A tyrosine on one of the helices of the target, a bacterial HNH endonuclease, marked one end of the binding site, with side chains from the second and third helices of a 68-residue minibinder gathered around it. Elsewhere in the site, an isoleucine and a glutamine of the target met the binder's opening loop and its first two helices.

Target sequence: MKLTKEQRNTLHQKYNGKCAYCGCDLPKKWHADHIEPIVRNWMDGTCEKPENENFENLNPACPSCNIQKNSYSLEQFRENIKEFVGSLNKYSTQYKFAKKYGLIEETEIEVKFYFEKL

Starting binder sequence: GNLPVYDIENMSADEFKRIRREAIAELIRESGKTYSPAEIREMQNVFRIFFFDGYAEAVRVVRRHFVQ

The two are predicted to dock like this:
């Protein structure tokens, strides 16, 4: 969806110039993220759920949060952040060694986004 | 080789997806193997997760666990 300048300015200020997810100051090249995905075909990038293409389904996001959200639903993004610890345990020898020697402790806390804490 | 360095805070989502697609295609060529769709999805997820530690780190992790 192409935003007007006014819509883009409105979106930028939705959370007072902050990323909806991590709460950082939005960088110049911030992203308009679809909160619920438009469901792209992974092979060719076509849109499968165009009904989600509306302004109300947008959040302002920093590039790192938007890239990590990877066009997933909000709840899938929450689950994926939780699974980062699983990926560290599977693929990172440095992380495993740090945990082995008690320098890292894993928690069971619920992932909360910046916009949920307001 | 001479691996690229990217400024993530100036990167669009489409640009990231192109970078990932190209990197994984090169790693698949390097291996000479055929990968299942599920294996490719896992390579893509691992690349995305580790990309924020650097392009070179993302490539290294994928190479170590899927190519070598």
């Amino acid at each position: 969806m192409k935003l007007t300048k006014e819509q883009r300015n409105t979106l930028h200020q939705k959370y007072n110039g902050k990323c909806a997810y991590c709460g950082c100051d939005l960088p110049k090249k911030w992203h308009a993220d679809h909160i619920e995905p438009i469901v792209r075909n992974w092979m060719d990038g076509t849109c499968e759920k165009p009904e989600n293409e509306n302004f109300e389904n947008l959040n302002p996001a920093c590039p790192s949060c938007n890239i990590q959200k990877n066009s997933y639903s909000l709840e899938q993004f929450r689950e994926n952040i939780k699974e980062f610890v699983g990926s560290l345990n599977k693929y990172s020898t440095q992380y495993k060694f740090a945990k082995k020697y008690g320098l890292i402790e894993e928690t069971e806390i619920e992932v909360k986004f910046y916009f949920e804490k307001l | 080789g001479n691996l690229p360095v990217y400024d993530i805070e100036n990167m669009s989502a489409d640009e990231f997806k192109r970078i990932r697609r190209e990197a994984i295609a090169e790693l698949i060529r390097e291996s000479g193997k055929t990968y299942s769709p599920a294996e490719i999805r896992e390579m893509q997820n691992v690349f995305r997760i580790f990309f924020f530690d650097g392009y070179a780190e993302a490539v290294r992790v994928v190479r170590r666990h899927f190519v070598q």

All structures and effects described here were computed, so each verdict rests on a prediction and none on an experiment.

The first variant combined F16L and E42I. Binder Phe16, in helix 1, had rested against target Ile67, while Glu42, in helix 2, had hydrogen-bonded to target Tyr91. My read on the pair was a probable loss in predicted affinity. The binder could not be placed with confidence, so there were no new contacts to interpret. Isoleucine cannot make glutamate's hydrogen bond, but either mutation could have been responsible.

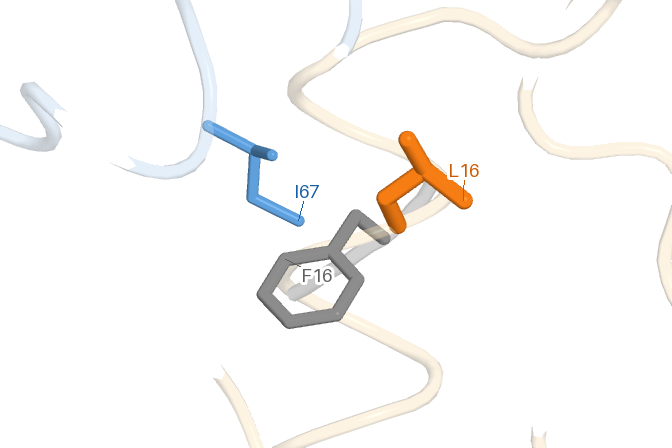
F16L beside target Ile67, with the old side chain in gray, the new one in orange and the target in blue. Here and below, any dashes link polar atoms that lie close in one sampled model; the text follows the consensus of the predictions, so the two can differ.

R64Q changed a helix 3 arginine that had no consistent contact with the target. The variant's modelled binding paralleled that of the starting design. The glutamine found no lasting partner either, and although binder Phe50 now met target Leu88, the mutation was not kept.

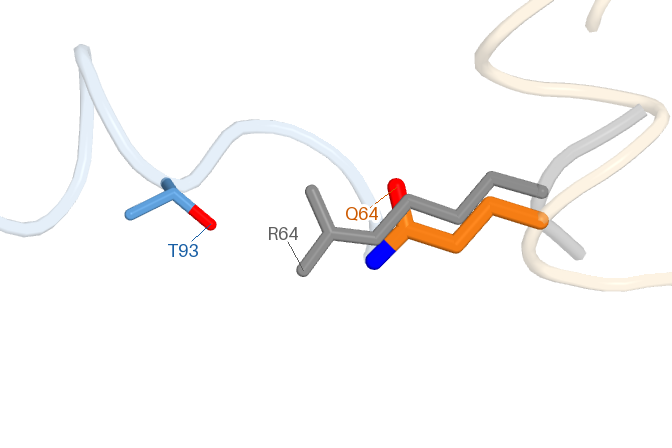
R64Q, shown with target Thr93.

E9Y replaced a loop glutamate that grazed target Pro27, Lys29, Pro63 and Ser64. In the prediction, this variant behaved as a binder equivalent to the start. The tyrosine only brushed Pro63, and binder Phe50 again reached target Leu88. The ring apparently found no surface to settle on, and Glu9 stayed.

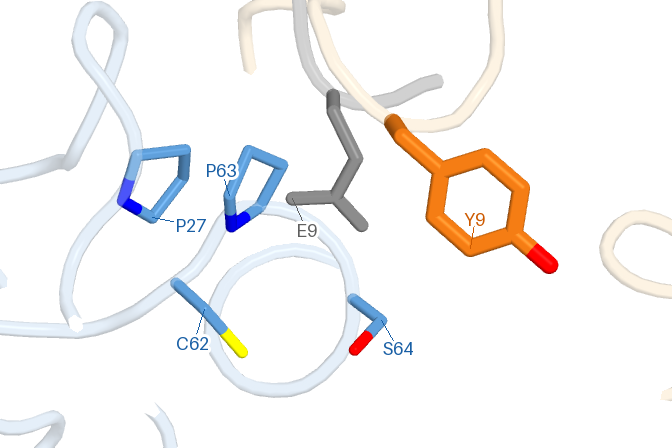
E9Y near target Pro27, Cys62, Pro63 and Ser64.

F52D put an acid in place of a helix 2 phenylalanine that lay against target Ser64, Ile67 and Gln68. It probably made no real difference to computed affinity. The aspartate hydrogen-bonded to Ser64, which may have offset the lost packing and suggested that this partly polar patch did not require a ring. The mutation was set aside.

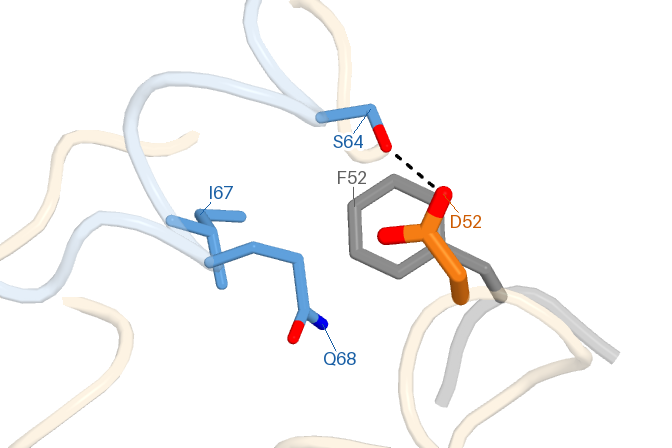
F52D with target Ser64, Ile67 and Gln68.

A13L enlarged a helix 1 alanine that only just reached target His31 and Asn66. The variant's predicted binding far outperformed that of the start. Leu13 packed against target Ile67, joining binder Met11 and Phe16 there. Leucine suits a helix and reaches much farther than alanine, so it likely buried more of this hydrophobic side chain. This became the best design so far.

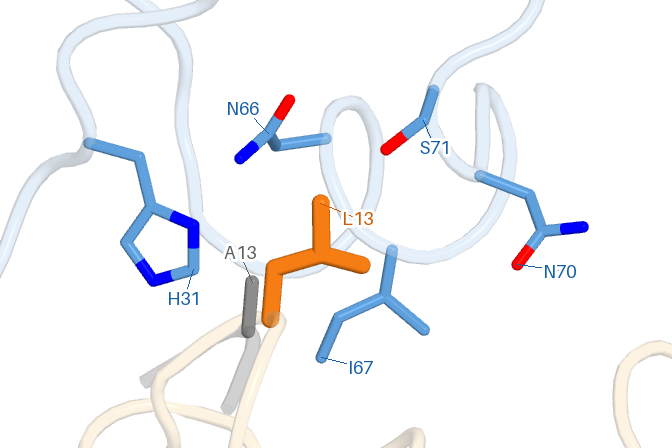
A13L among target His31, Asn66, Ile67, Asn70 and Ser71.

N10E and I49F came next, together. In the binder's loop, Asn10 had leaned on target Lys29, and in helix 2, Ile49 had touched target Phe84. The variant was modelled as an improved binder, and both mutations were carried forward. Glu10 added a salt bridge to Lys29, Phe49 lay against target Phe84 and Ser87, and binder Ile8 picked up target Pro63. Charge pairing and broader aromatic packing were both plausible contributors, but neither mutation was tried alone.

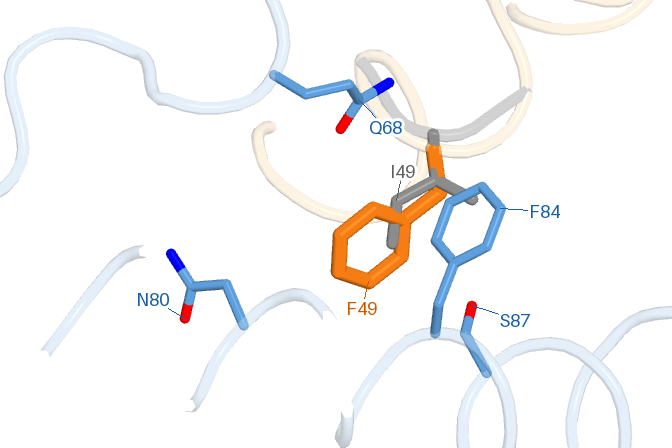
I49F with target Gln68, Asn80, Phe84 and Ser87.

S12N altered a loop serine in faint contact with target His31. I read this one as a likely drop in predicted affinity, and Ser12 was retained. The asparagine still only skimmed His31, while binder Leu13 gained target Asn70 and binder Ile8 lost target Pro63. These small shifts did not clearly explain the result.

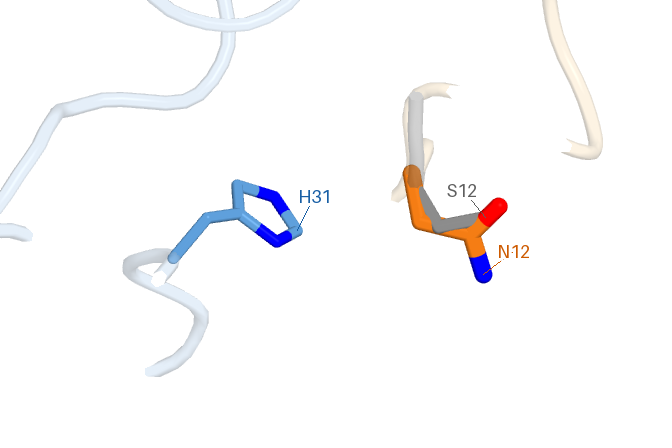
S12N next to target His31.

R21K was paired with F66Q. Binder Arg21, in helix 1, had lightly touched target Trp42, and Phe66, in helix 3, had sat against target Tyr91. Computed binding fell far short of the best design so far, and both mutations were dropped. No reliable arrangement of the complex emerged. Taking an aromatic neighbour from Tyr91 may have been costly, although the lysine's share could not be separated out.

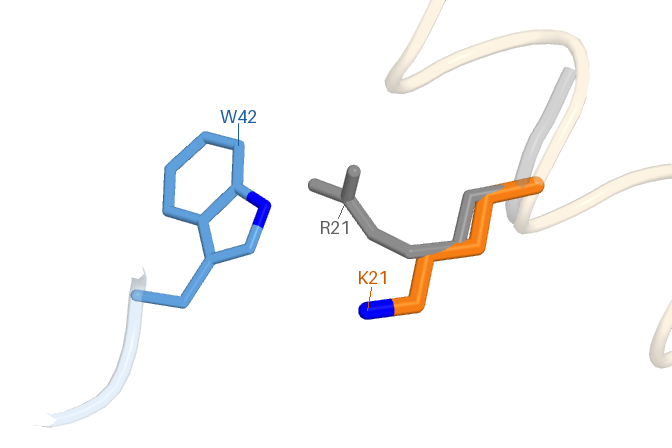
R21K, shown with target Trp42.

R48M replaced a helix 2 arginine that lay along target Gln68 and Asn70. Its side chain had hydrogen-bonded to both the side chain and the backbone of Gln68, and its own backbone had bonded to that residue too. The variant was predicted to be a severely compromised binder. Methionine preserved the packing and the bond from the binder's backbone, and binder Ile8 gained target Ile67, but the arginine's side-chain bonds vanished. Filling the space was seemingly not enough without a hydrogen-bond donor, and Arg48 stayed.

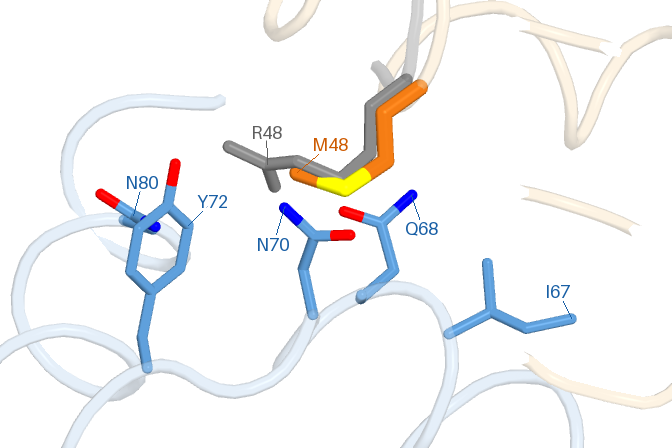
R48M among target Ile67, Gln68, Asn70, Tyr72 and Asn80.

F52L returned to binder Phe52, which by then rested on target Ser64 and Gln68. Here my read was a probable gain in modelled affinity, and the variant became the best design so far. Leu52 touched only Gln68, while binder Ile8 and Arg48 both gained contact with target Ile67. In exchange, Ile8 left target Pro63, binder Phe50 left target Ser92, and Arg48 lost its side-chain bond to the Gln68 side chain, keeping the one to its backbone. A smaller residue that remained nonpolar, unlike the earlier aspartate, may have let the binder close around Ile67.

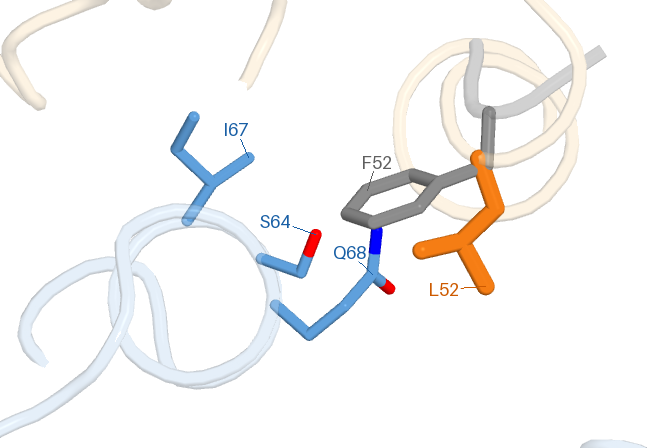
F52L with target Ser64, Ile67 and Gln68.

E10D shortened the loop glutamate that formed a salt bridge with target Lys29. The variant's expected binding matched that of the best design so far. Aspartate maintained both the packing and the salt bridge, presumably because the flexible lysine could meet an acid of either length. Glu10 remained.

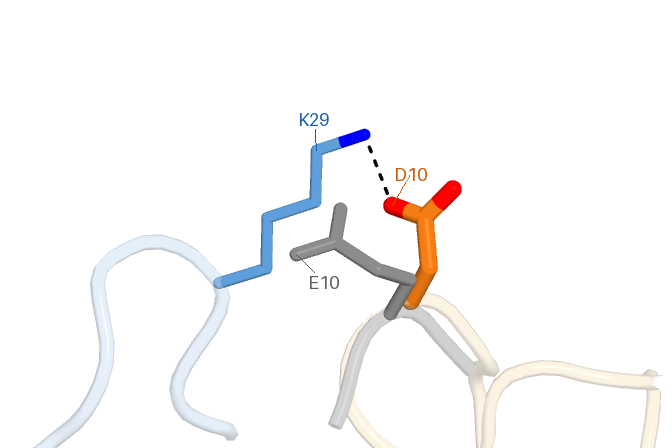
E10D beside target Lys29.

V46M lengthened a helix 2 valine that pressed on target Tyr91. In the model, it behaved as a weaker binder and was not adopted. Methionine still touched Tyr91, but binder Val61 no longer did. Binder Glu9 lost a hydrogen bond to target Ser64, and binder Arg48 traded target Ile67 for its former bond to Gln68. The longer side chain may have crowded the cluster around the tyrosine and shifted the binder.

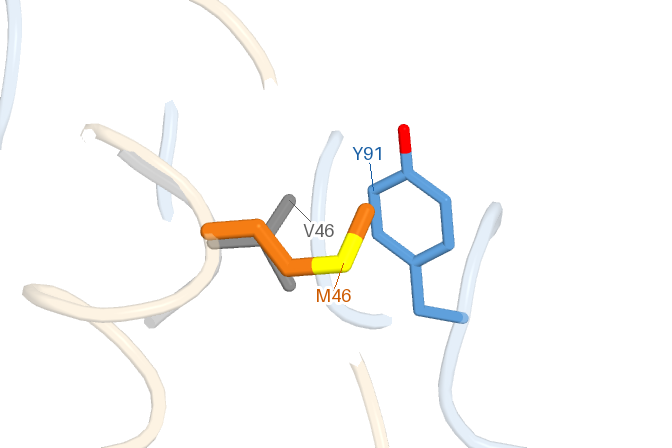
V46M against target Tyr91.

I8D placed a charge in the binder's loop, where isoleucine had nestled against target Ser64 and Ile67. The prediction pointed to a loss in affinity, so Ile8 was kept. The aspartate made no stable contact, the bond from binder Glu9 to Ser64 disappeared, and binder Arg48 again exchanged Ile67 for the Gln68 bond. A nonpolar side chain here probably helped hold the loop against the target.

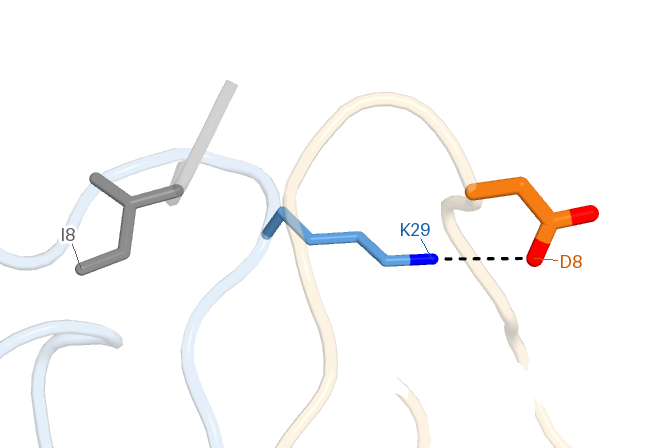
I8D with target Lys29, the old binder laid onto the new pose.

I8Q and F49L changed that same isoleucine along with binder Phe49, which now contacted target Phe84, Ser87 and Leu88. In predicted binding, the variant underperformed the best design so far, and neither mutation was kept. Gln8 merely grazed target Pro63 and Ser64, Leu49 met target Glu83 and Phe84, and binder Leu52 also reached Phe84. Binder Leu13 and Arg48 came off Ile67, Arg48 regained its Gln68 bond, and Glu9 lost its bond to Ser64. Thinner cover over Ile67 would agree with I8D, though losing the ring at position 49 could also have mattered.

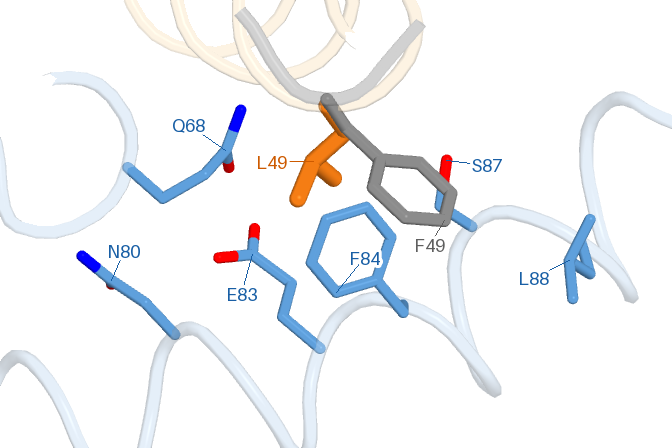
F49L among target Gln68, Asn80, Glu83, Phe84, Ser87 and Leu88.

H65S trimmed a helix 3 histidine that bordered target Tyr91. The variant was computed to be an equivalent binder, and His65 stayed. Serine still touched the tyrosine. Binder Val61 lost its contact there, but binder Arg64 hydrogen-bonded to the Tyr91 backbone and binder Phe50 met target Ser92, changes that may have balanced out.

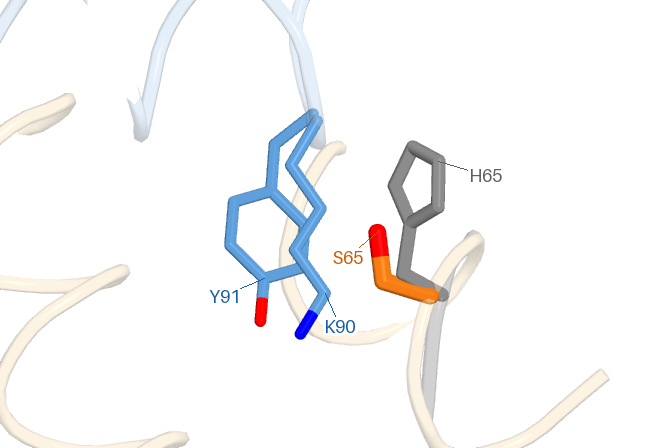
H65S near target Lys90 and Tyr91.

T34Q changed a binder loop threonine with no persistent partner on the target. I read it as probably making no difference to predicted affinity. The glutamine formed no steady contact either, as would be expected away from the interface, and it was not carried forward.

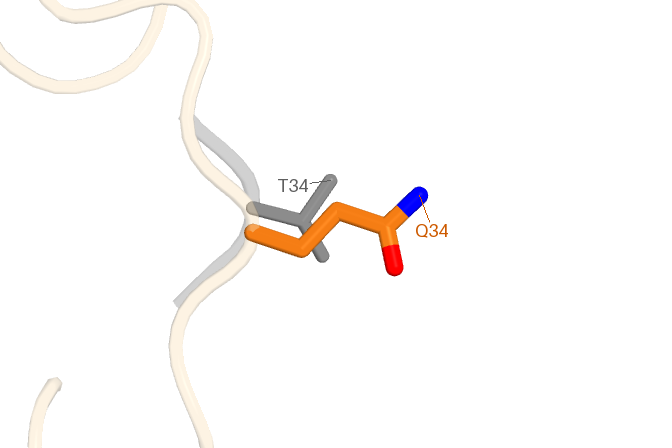
T34Q, with no target residue close enough to be drawn.

The best design overall was the F52L variant, which also carried N10E, A13L and I49F. Its predicted binding was far better than that of the start, and its interface was modelled with confidence.

Final binder sequence: GNLPVYDIEEMSLDEFKRIRREAIAELIRESGKTYSPAEIREMQNVFRFFFLDGYAEAVRVVRRHFVQ

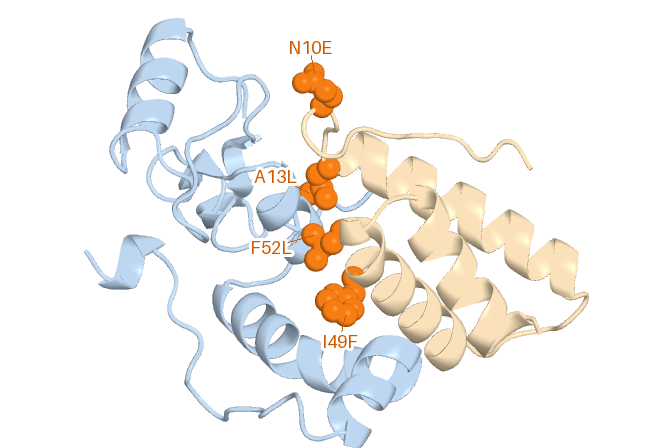
The whole final complex, with the target in pale blue, the binder in pale orange and the side chains that differ from the start as orange spheres.

Against this target, the predictions favored nonpolar cover for Ile67, supplied by binder Ile8, Met11, Leu13 and Phe16, with leucine at 13 giving the clearest single gain. They also favored arginine at binder position 48, able to hydrogen-bond to the backbone of target Gln68, and leucine over phenylalanine at 52. An acid at 10 facing target Lys29 and a phenylalanine at 49 facing target Phe84 were favored as a pair. Target Tyr91 was best served by a hydrogen bond from binder Glu42, a compact valine at 46, and packing from Phe50, Val61 and Phe66, while position 65 tolerated a smaller residue. Hydrogen bonds from the binder's Met11 backbone, Lys17 and Arg20 to target His31, Ser71 and Asn70, respectively, completed the interface.

The models argued most clearly against methionine at 48, and also against aspartate at 8, asparagine at 12 and methionine at 46. The pairs F16L with E42I, I8Q with F49L, and especially R21K with F66Q were disfavored as well, without showing which mutation in each bore the cost.